# Nanobody design against a Bacteroidales DUF4296 protein

The target is a DUF4296 domain-containing protein from a Bacteroidales bacterium.

Target sequence: MKNVLLIIVLFSFLSCSKKETTNKDIIPKENLSEIIADIQKAQALVNLKKDSNMTVRNLRLTDYNKEILKKHNVSEDKYNKSIDFYSSNQKEFSILLEMVSKKLK

Starting nanobody, numbered sequentially along the chain: QVQLVESGGGLVQAGGSLRLSCAASRSSFIPVQMGWYRQAPGKQRELVADISFQGGTNYADSVKGRFTIARDNAKNTAYLQMNSLKPEDTAVYYCNAYTLRVGESELWGQGTQVTVSS

The predicted pose of the binder on its target:
């Protein structure tokens, strides 16, 4: 019962988010939050390995980011433009980050 | 183009206080993290404190209990309150900000000198 209600509510929010992001140059908020969550999980994994070499750590993050963007079929330019778009508005950015936080549980 | 503008450095006697400010000027986007690093002559730059957009803080052990970082998201500004200053706190303090972009995601200020006389 509660799980079904949560799914319905999530779909409703997802529908609203898709309507808000009809511009083809901007990644929809739900999809973008998935990409950000994947990037942050990769960063957390690098940090857990306790690698003290910052150059090696940065190279690993760069490689992970490229693979994540490729997995989602999104160019680096489109991803960065979408980040700029949502981060230009405090309310929209807060909503985006909240969606990311839920995906990181 | 985003720039970080620092202020509030200076000369102070041991035991004194200073408050540093860092504003992201000419920016339409909001950093996910802002913070302060410091570099004393001949030493590597080290993290002092940082704060996330959502308010999570982190401090170097050497400043815990003496320094407090805060952030005003509406003004895109971070503040570092430095109390009980010691001569070993003498350094150039650099504001740093991080965005969710890939590639050039880090921003650095030009630095402000903090000098603590004994």
């Amino acid at each position: 019962m509660k799980n079904v209600l949560l799914i319905i509510v999530l779909f409703s929010f997802l529908s609203c988010s898709k309507k808000e992001t009809t511009n083809k140059d901007i990644i929809p908020k739900e999809n973008l939050s998935e990409i950000i969550a994947d990037i942050q999980k990769a960063q957390a994994l690098v940090n857990l390995k306790k690698d003290s070499n910052m150059t090696v750590r940065n190279l690993r993050l760069t490689d992970y980011n490229k693979e994540i963007l490729k997995k989602h079929n999104v160019s680096e330019d489109k991803y960065n433009k979408s980040i700029d778009f949502y981060s230009s508005n405090q309310k929209e950015f807060s909503i985006l980050l909240e969606m990311v936080s839920k995906k990181l549980k | 183009q985003v720039q970080l503008v620092e202020s509030g450095g200076g000369l102070v006697q041991a035991g004194g206080s200073l408050r540093l400010s860092c504003a992201a000027s000419r920016s339409s986007f909001i950093p996910v993290q802002m913070g302060w690093y410091r570099q004393a002559p001949g030493k590597q730059r080290e993290l002092v404190a940082d704060i996330s957009f959502q308010g999570g803080t982190n401090y170097a052990d050497s400043v815990k209990g003496r320094f407090t970082i805060a952030r005003d998201n509406a003004k895109n500004t971070a503040y570092l309150q430095m109390n009980s200053l010691k001569p070993e706190d003498t350094a150039v303090y650099y504001c740093n900000a991080y965005t969710l972009r890939v590639g050039e995601s880090e921003l650095w200020g030009q630095g402000t000198q903090v000098t603590v006389s004994s």

Every structure and every verdict on binding here comes from prediction, not measurement.

1. The first mutant, made from the starting design as incumbent, is F53A+L100Q+R101K. In the binder's CDR2, F53 lies against target Q90, F93, S94 and L97; in CDR3, L100 meets target I36, I83 and F93, and R101 forms a salt bridge with target D84. Computed binding goes down sharply. K101 preserves the bridge, but A53 loses touch and Q100 gives up I36 and F93, so lost hydrophobic packing is the likely cause.

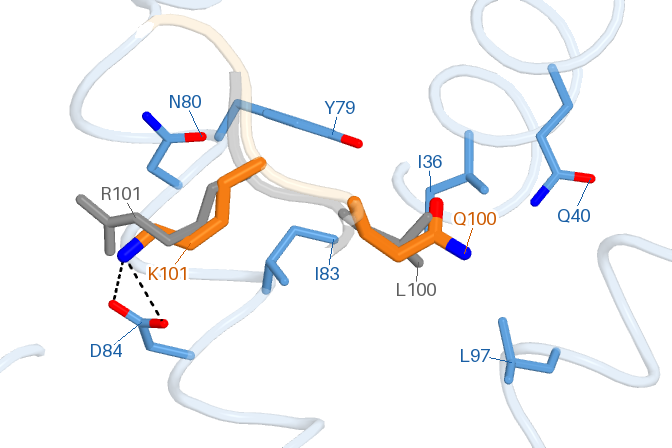
L100Q and R101K near target I36, I83 and D84, with old side chains gray, new ones orange and target residues blue. In every panel, a dashed line is a polar contact in that particular model; the discussion ignores those that don't recur across predictions.

2. In S28D+V32P+V102H, CDR1 residue S28 originally grazes target S87 and S88, V32 rests on target F93 and L97, and CDR3's V102 sits against target N65, E76 and Y79. The mutant ranks far lower. H102 adds target L69 and a hydrogen bond to E76, while P32 loses F93. Proline may constrain the loop unfavorably, though D28 and H102 could also contribute.

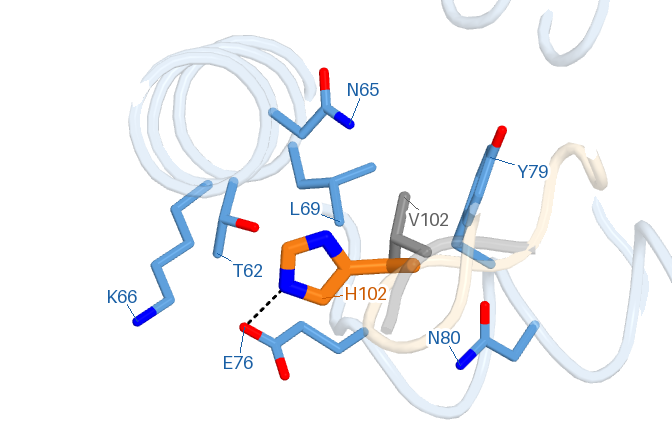
V102H among target N65, L69, E76 and Y79.

3. F29Y+P31L+F53Y replaces two CDR1 residues that only skim the target, plus the ring beside target Q90, F93, S94 and L97. It is predicted to bind worse. Y53 retains only F93 and L97, L31 makes no lasting contact, and binder I30 loses target Q90. Tyrosine's hydroxyl may be awkward to accommodate at this largely nonpolar patch.

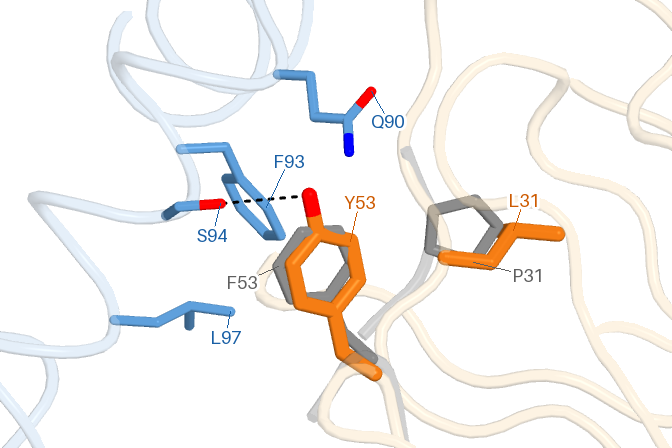
F53Y and P31L with target Q90, F93, S94 and L97.

4. S28A+F53L+R101Y+V102I alters peripheral S28, the F53 ring, the partner of target D84 and the valine beside target Y79. The mutant ranks lower, and its pose shifts. I102 additionally reaches target I39 and L69, but L53 touches only F93, and Y101 offers D84 a neutral hydrogen bond. Losing the broad ring and the charge pair plausibly outweighs the added packing.

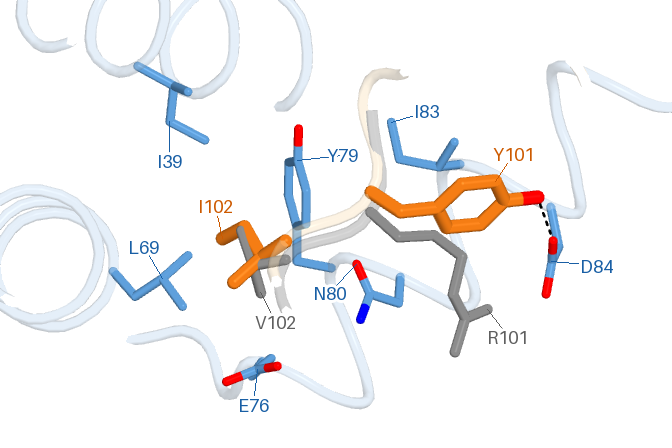
V102I and R101Y near target I39, L69, Y79 and D84.

5. Next comes S28H+Q54I+L100H+V102F. CDR2's Q54 brushes target L97 and E98, S28 is similarly marginal, and L100 and V102 both lie beside target Y79. Computed binding falls steeply. In a shifted pose, I54 is out of contact, F102 extends to target K66 and L69, and H100 hydrogen-bonds to Q40 while leaving I83 and F93. A polar ring probably suits the leucine's hydrophobic site poorly.

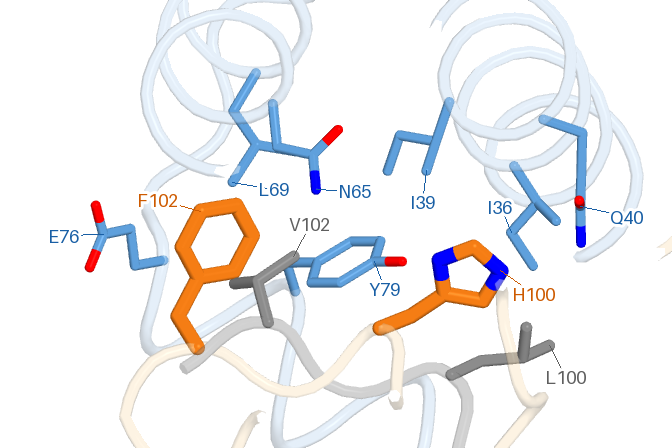
V102F and L100H beside target I36, Q40, L69 and Y79.

6. V32I+L100I+R101N changes the valine on target F93 and L97, the leucine on I36, I83 and F93, and the arginine paired with D84. This one ranks below the incumbent. I100 keeps leucine's partners, but I32 loses L97, and N101 trades the salt bridge for hydrogen bonds to D84 and the N80 backbone. Those bonds may not compensate for the missing charge.

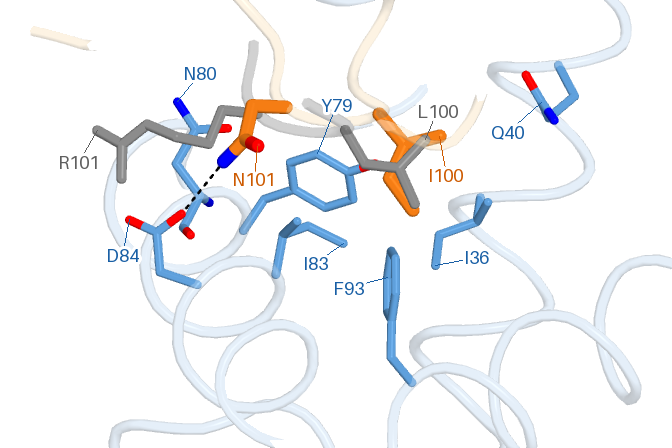
L100I and R101N with target I36, N80, I83 and D84.

7. In R26E+Q54L+G56S, neither R26 nor G56 starts with a lasting contact, and Q54 just reaches target L97 and E98. The mutant is predicted to bind far better and becomes the incumbent, carrying all three replacements forward. L54 settles against target S94, L97 and E98, although binder I30 loses Q90 and F53 loses S94. With E26 and S56 out of contact, leucine extending the nonpolar patch is the likeliest explanation, though it is not tested alone.

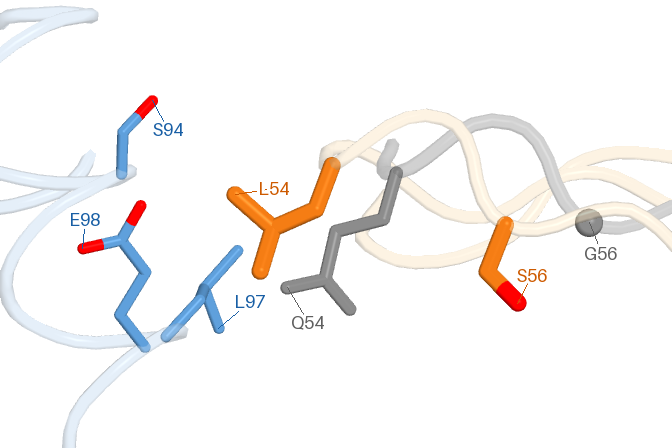
Q54L and G56S with target S94, L97 and E98.

8. F29I+I30S+V32P reworks CDR1, where F29 now has no stable partner, I30 touches target S87 and F93, and V32 touches L97. It ranks far below the incumbent. Yet I29 reaches target D84, S30 hydrogen-bonds to the S87 backbone, and P32 meets both F93 and L97. These contacts do not explain the drop.

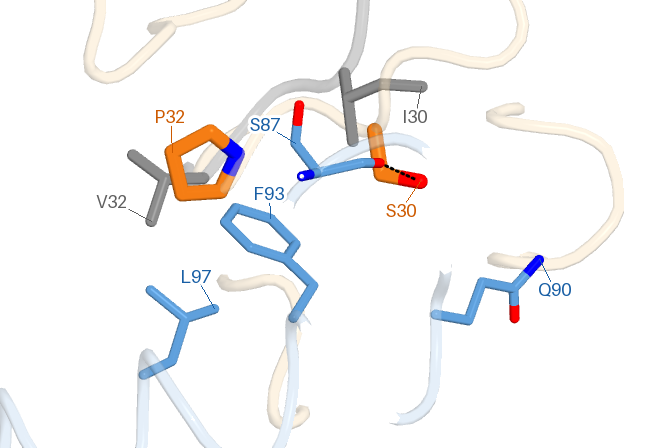
I30S and V32P near target S87, F93 and L97.

9. E26R+F29I+I30S+Y98K again replaces I30, beside target S87 and F93, along with three residues lacking stable contacts. Computed binding goes up, and this becomes the incumbent, with arginine restored at 26. I29 and S30 engage the target as in mutant 8, binder F53 regains S94, and framework N73 gains a backbone hydrogen bond to target Q90. Serine's small polar side chain seems suited to the S87 backbone. The comparison casts suspicion on V32P in mutant 8, although R26 and K98, both out of contact, also differ.

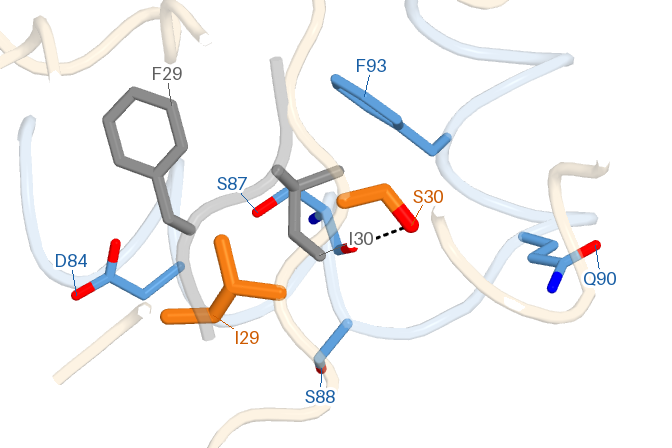
I30S and F29I beside target D84, S87 and F93.

10. S28K+L100F+V102L enlarges a serine grazing target S87 and S88, the leucine on I36, I83 and F93, and the valine on N65, E76 and Y79. The ranking is about unchanged, so the incumbent stays. K28 meets S88, F100 exchanges F93 for L97, and L102 adds I39 and L69. Both CDR3 sites appear to tolerate larger hydrophobic residues, without a net gain in this combination.

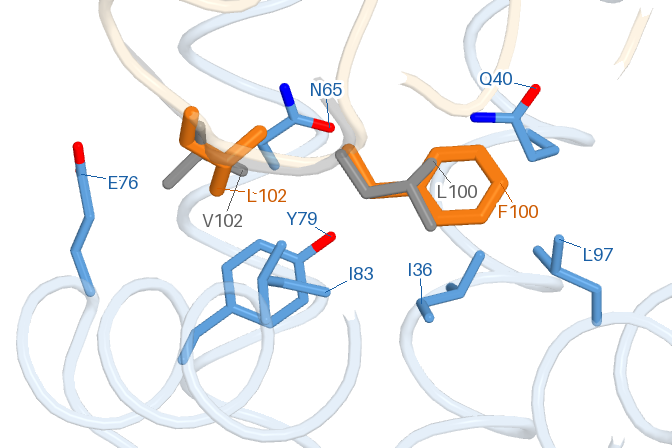
V102L and L100F among target I36, Y79, I83 and L97.

11. In I29L+S30R+F53Y+L100I, the outgoing I29 touches target D84, S30 bonds to S87, and F53 and L100 both contact F93. Predicted binding is much worse. I100 keeps its partners, but L29 leaves D84, Y53 loses Q90, and R30 lacks the backbone-to-backbone bond with S87. Binder N73 also loses its bond to Q90. Despite a new S28 bond to S87, CDR1 may be seated less well.

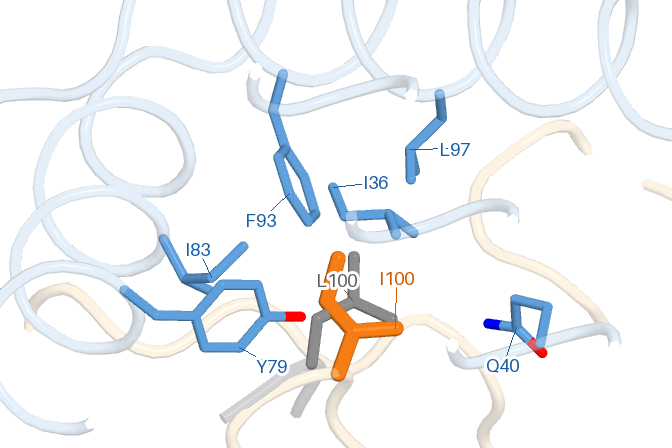
L100I with target I36, Y79, I83 and F93.

12. S28N+V32I+L54Y replaces marginal S28, the valine on target F93 and L97, and the leucine on S94, L97 and E98. Computed binding goes down. N28 meets S88, I32 loses F93, and Y54 bonds to the S94 backbone but leaves E98. Isoleucine at 32 has now dropped one of valine's partners in both appearances, suggesting a close fit there.

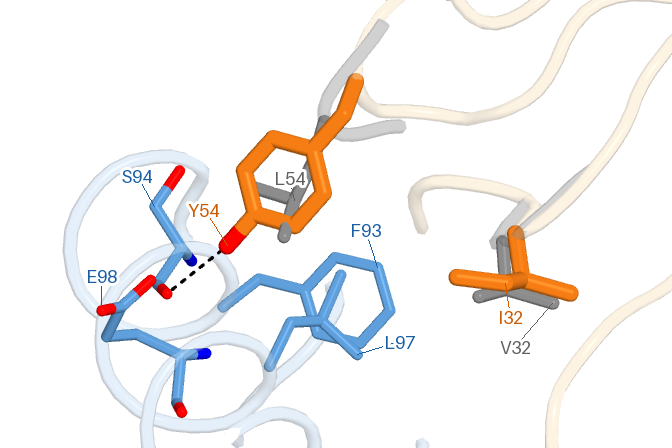
L54Y and V32I near target F93, S94, L97 and E98.

13. S28R+I29T+R101I changes S28, near target S87, and both I29 and R101, which contact target D84. The mutant ranks lower. T29 hydrogen-bonds to D84 and R28 to S87, while I101 lies against N80 and I83 but cannot form a salt bridge. That loss probably matters, as may the missing backbone bonds from binder S30 to S87 and N73 to Q90.

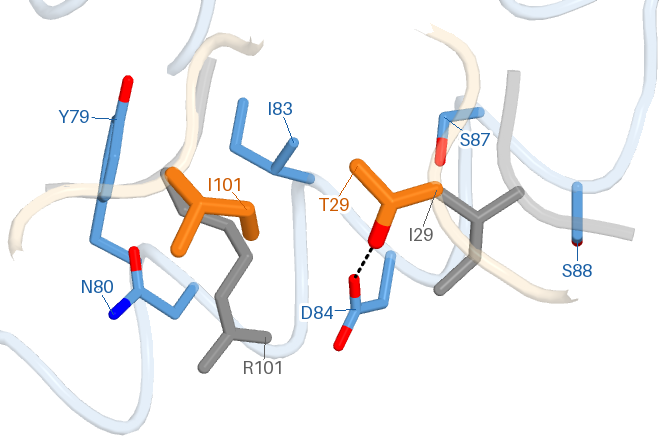
R101I and I29T around target N80, I83 and D84.

14. With I29L+V32T+F53Y, the replaced residues are the isoleucine against target D84 and two hydrophobic residues sharing F93 and L97. The prediction is for worse binding. T32 keeps valine's partners, but L29 only skims D84 and S87, Y53 loses Q90 and S94, and the same two backbone bonds disappear. Adding hydroxyls beside F93 and L97 may be costly.

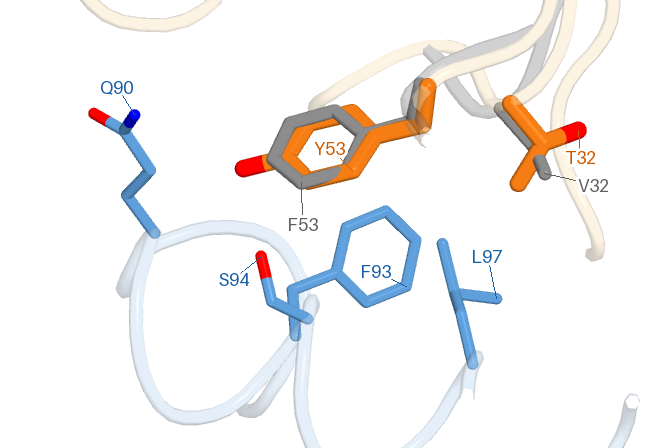
F53Y and V32T with target Q90, F93, S94 and L97.

15. F53N+L100S+R101L removes two large side chains that contact target F93, together with the bridge to D84. The mutant ranks far lower and adopts a different pose. N53 hardly reaches the target, S100 bonds to E76, and L101 moves to N65, E76 and Y79. Together, the original residues probably hold the nanobody in its orientation.

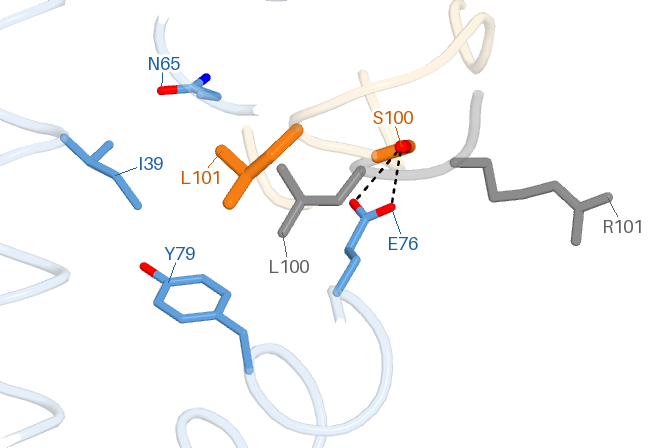
R101L and L100S near target N65, E76 and Y79, with the old binder overlaid on the new pose.

16. S28N+V32P+F53Y revisits the serine bordering target S87 and S88 and the pair covering F93 and L97, and adds S105P at a CDR3 position without lasting contact; the full mutant is S28N+V32P+F53Y+S105P. It is predicted to bind worse. Y53 keeps all of phenylalanine's partners, but P32 loses L97 and binder N73 loses its Q90 bond. Proline at 32 is again a suspect, though not isolated.

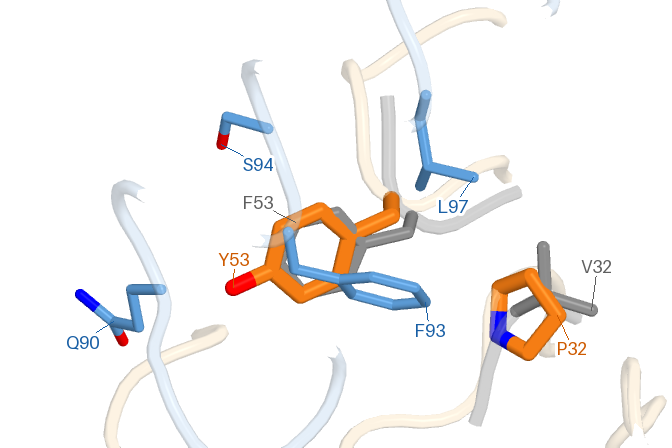
F53Y and V32P beside target Q90, F93, S94 and L97.

17. In I29F+V32L+L54N+V102L, the old residues touch target D84 (I29), F93 and L97 (V32), S94, L97 and E98 (L54), and N65, E76 and Y79 (V102). Computed binding declines. F29 adds S87 and L102 adds I39 and L69, but L32 loses F93 and N54 disengages. The shorter, polar asparagine likely forfeits the packing gained in mutant 7.

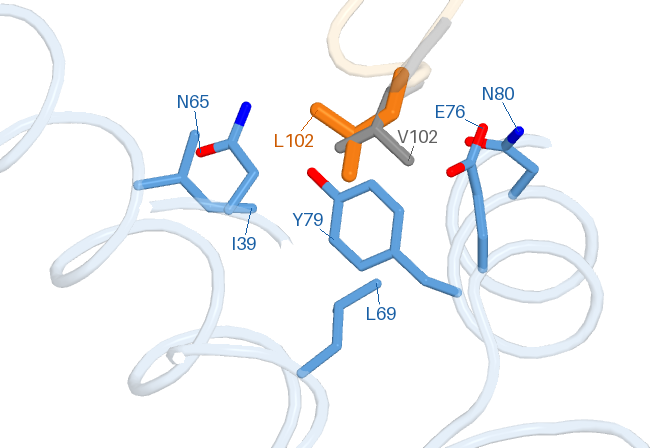
V102L among target I39, N65, L69 and Y79.

18. I29A+S30R+P31L+L54F replaces the CDR1 stretch facing target D84, S87 and F93, plus the leucine beside L97. It ranks far lower. A29 leaves D84, R30 touches S87 without serine's hydrogen bonds, L31 loses contact, and F54 gives up S94. Target Q90 now bonds to binder A74 instead of N73. Disturbed seating of CDR1 is a plausible cause.

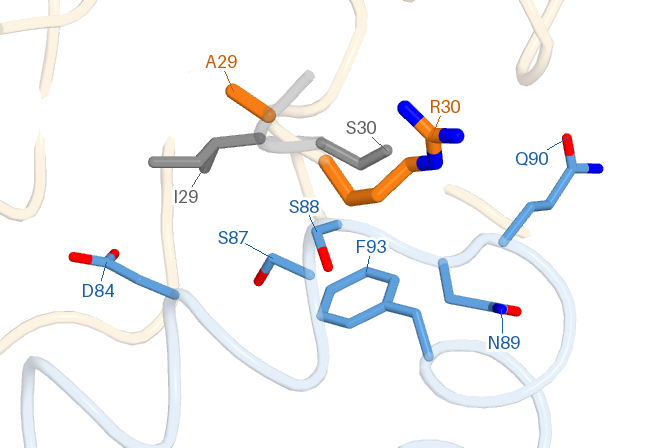
S30R and I29A near target D84, S87, Q90 and F93.

19. S30K+L100D+R101N+V102I changes the serine bonded to target S87 and the CDR3 run contacting I36, I83, D84 and Y79. Predicted binding is worse. K30 keeps the backbone-to-backbone bond and I102 adds I39 and L69, but D100 loses I36 and F93, and N101 offers D84 only a hydrogen bond. A carboxylate in a hydrophobic site and the lost salt bridge are both likely penalties.

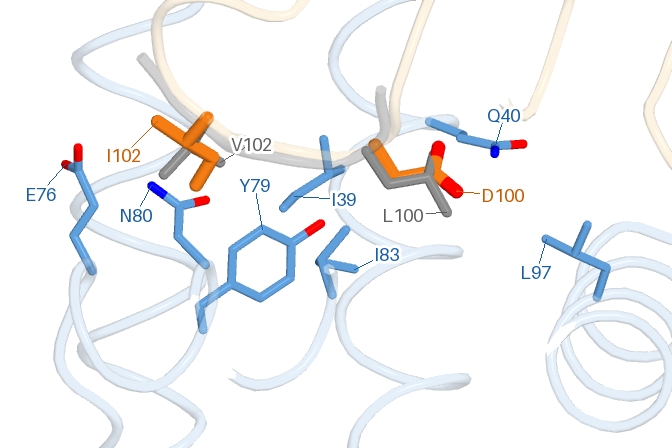
V102I and L100D with target I39, Y79, I83 and L97.

The best design is mutant 9, which carries F29I+I30S+Q54L+G56S+Y98K and is predicted, with a confidently modelled interface, to bind far better than the start.

Final sequence: QVQLVESGGGLVQAGGSLRLSCAASRSSISPVQMGWYRQAPGKQRELVADISFLGSTNYADSVKGRFTIARDNAKNTAYLQMNSLKPEDTAVYYCNAKTLRVGESELWGQGTQVTVSS

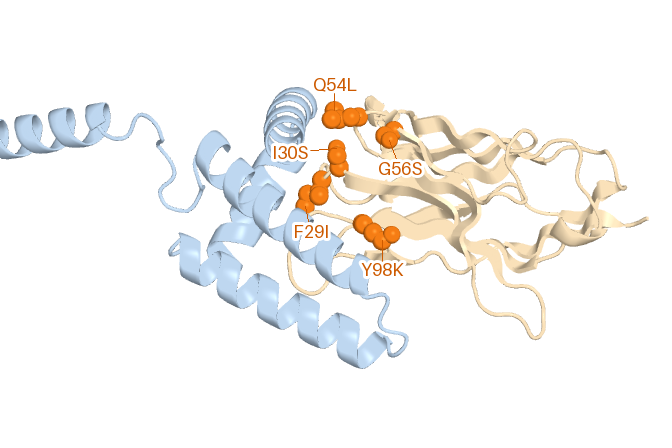
The final complex, with the target pale blue, the binder pale orange and side chains differing from the start as orange spheres.

The predictions favor hydrophobic cover for the target's helical surface around F93 and L97: a compact valine at binder position 32, phenylalanine at 53 and leucine at 54. In CDR3, they favor leucine at 100 against target I36, I83 and F93, a positive side chain at 101 for D84, and valine at 102 beside Y79. Phenylalanine at 100 with leucine at 102 appears tolerated. Backbone hydrogen bonds to target Y79, N80, S87 and Q90 complete the interface, with I29 and a small, polar S30 in CDR1.

The changes to avoid, as far as these combined replacements can tell, are proline or larger side chains at 32, tyrosine or smaller residues at 53, polar residues at 54 or 100, long basic residues at 30, and loss of the charge at 101. Extra contacts at 102 or new hydrogen bonds elsewhere do not, in these models, make up for disturbing that core.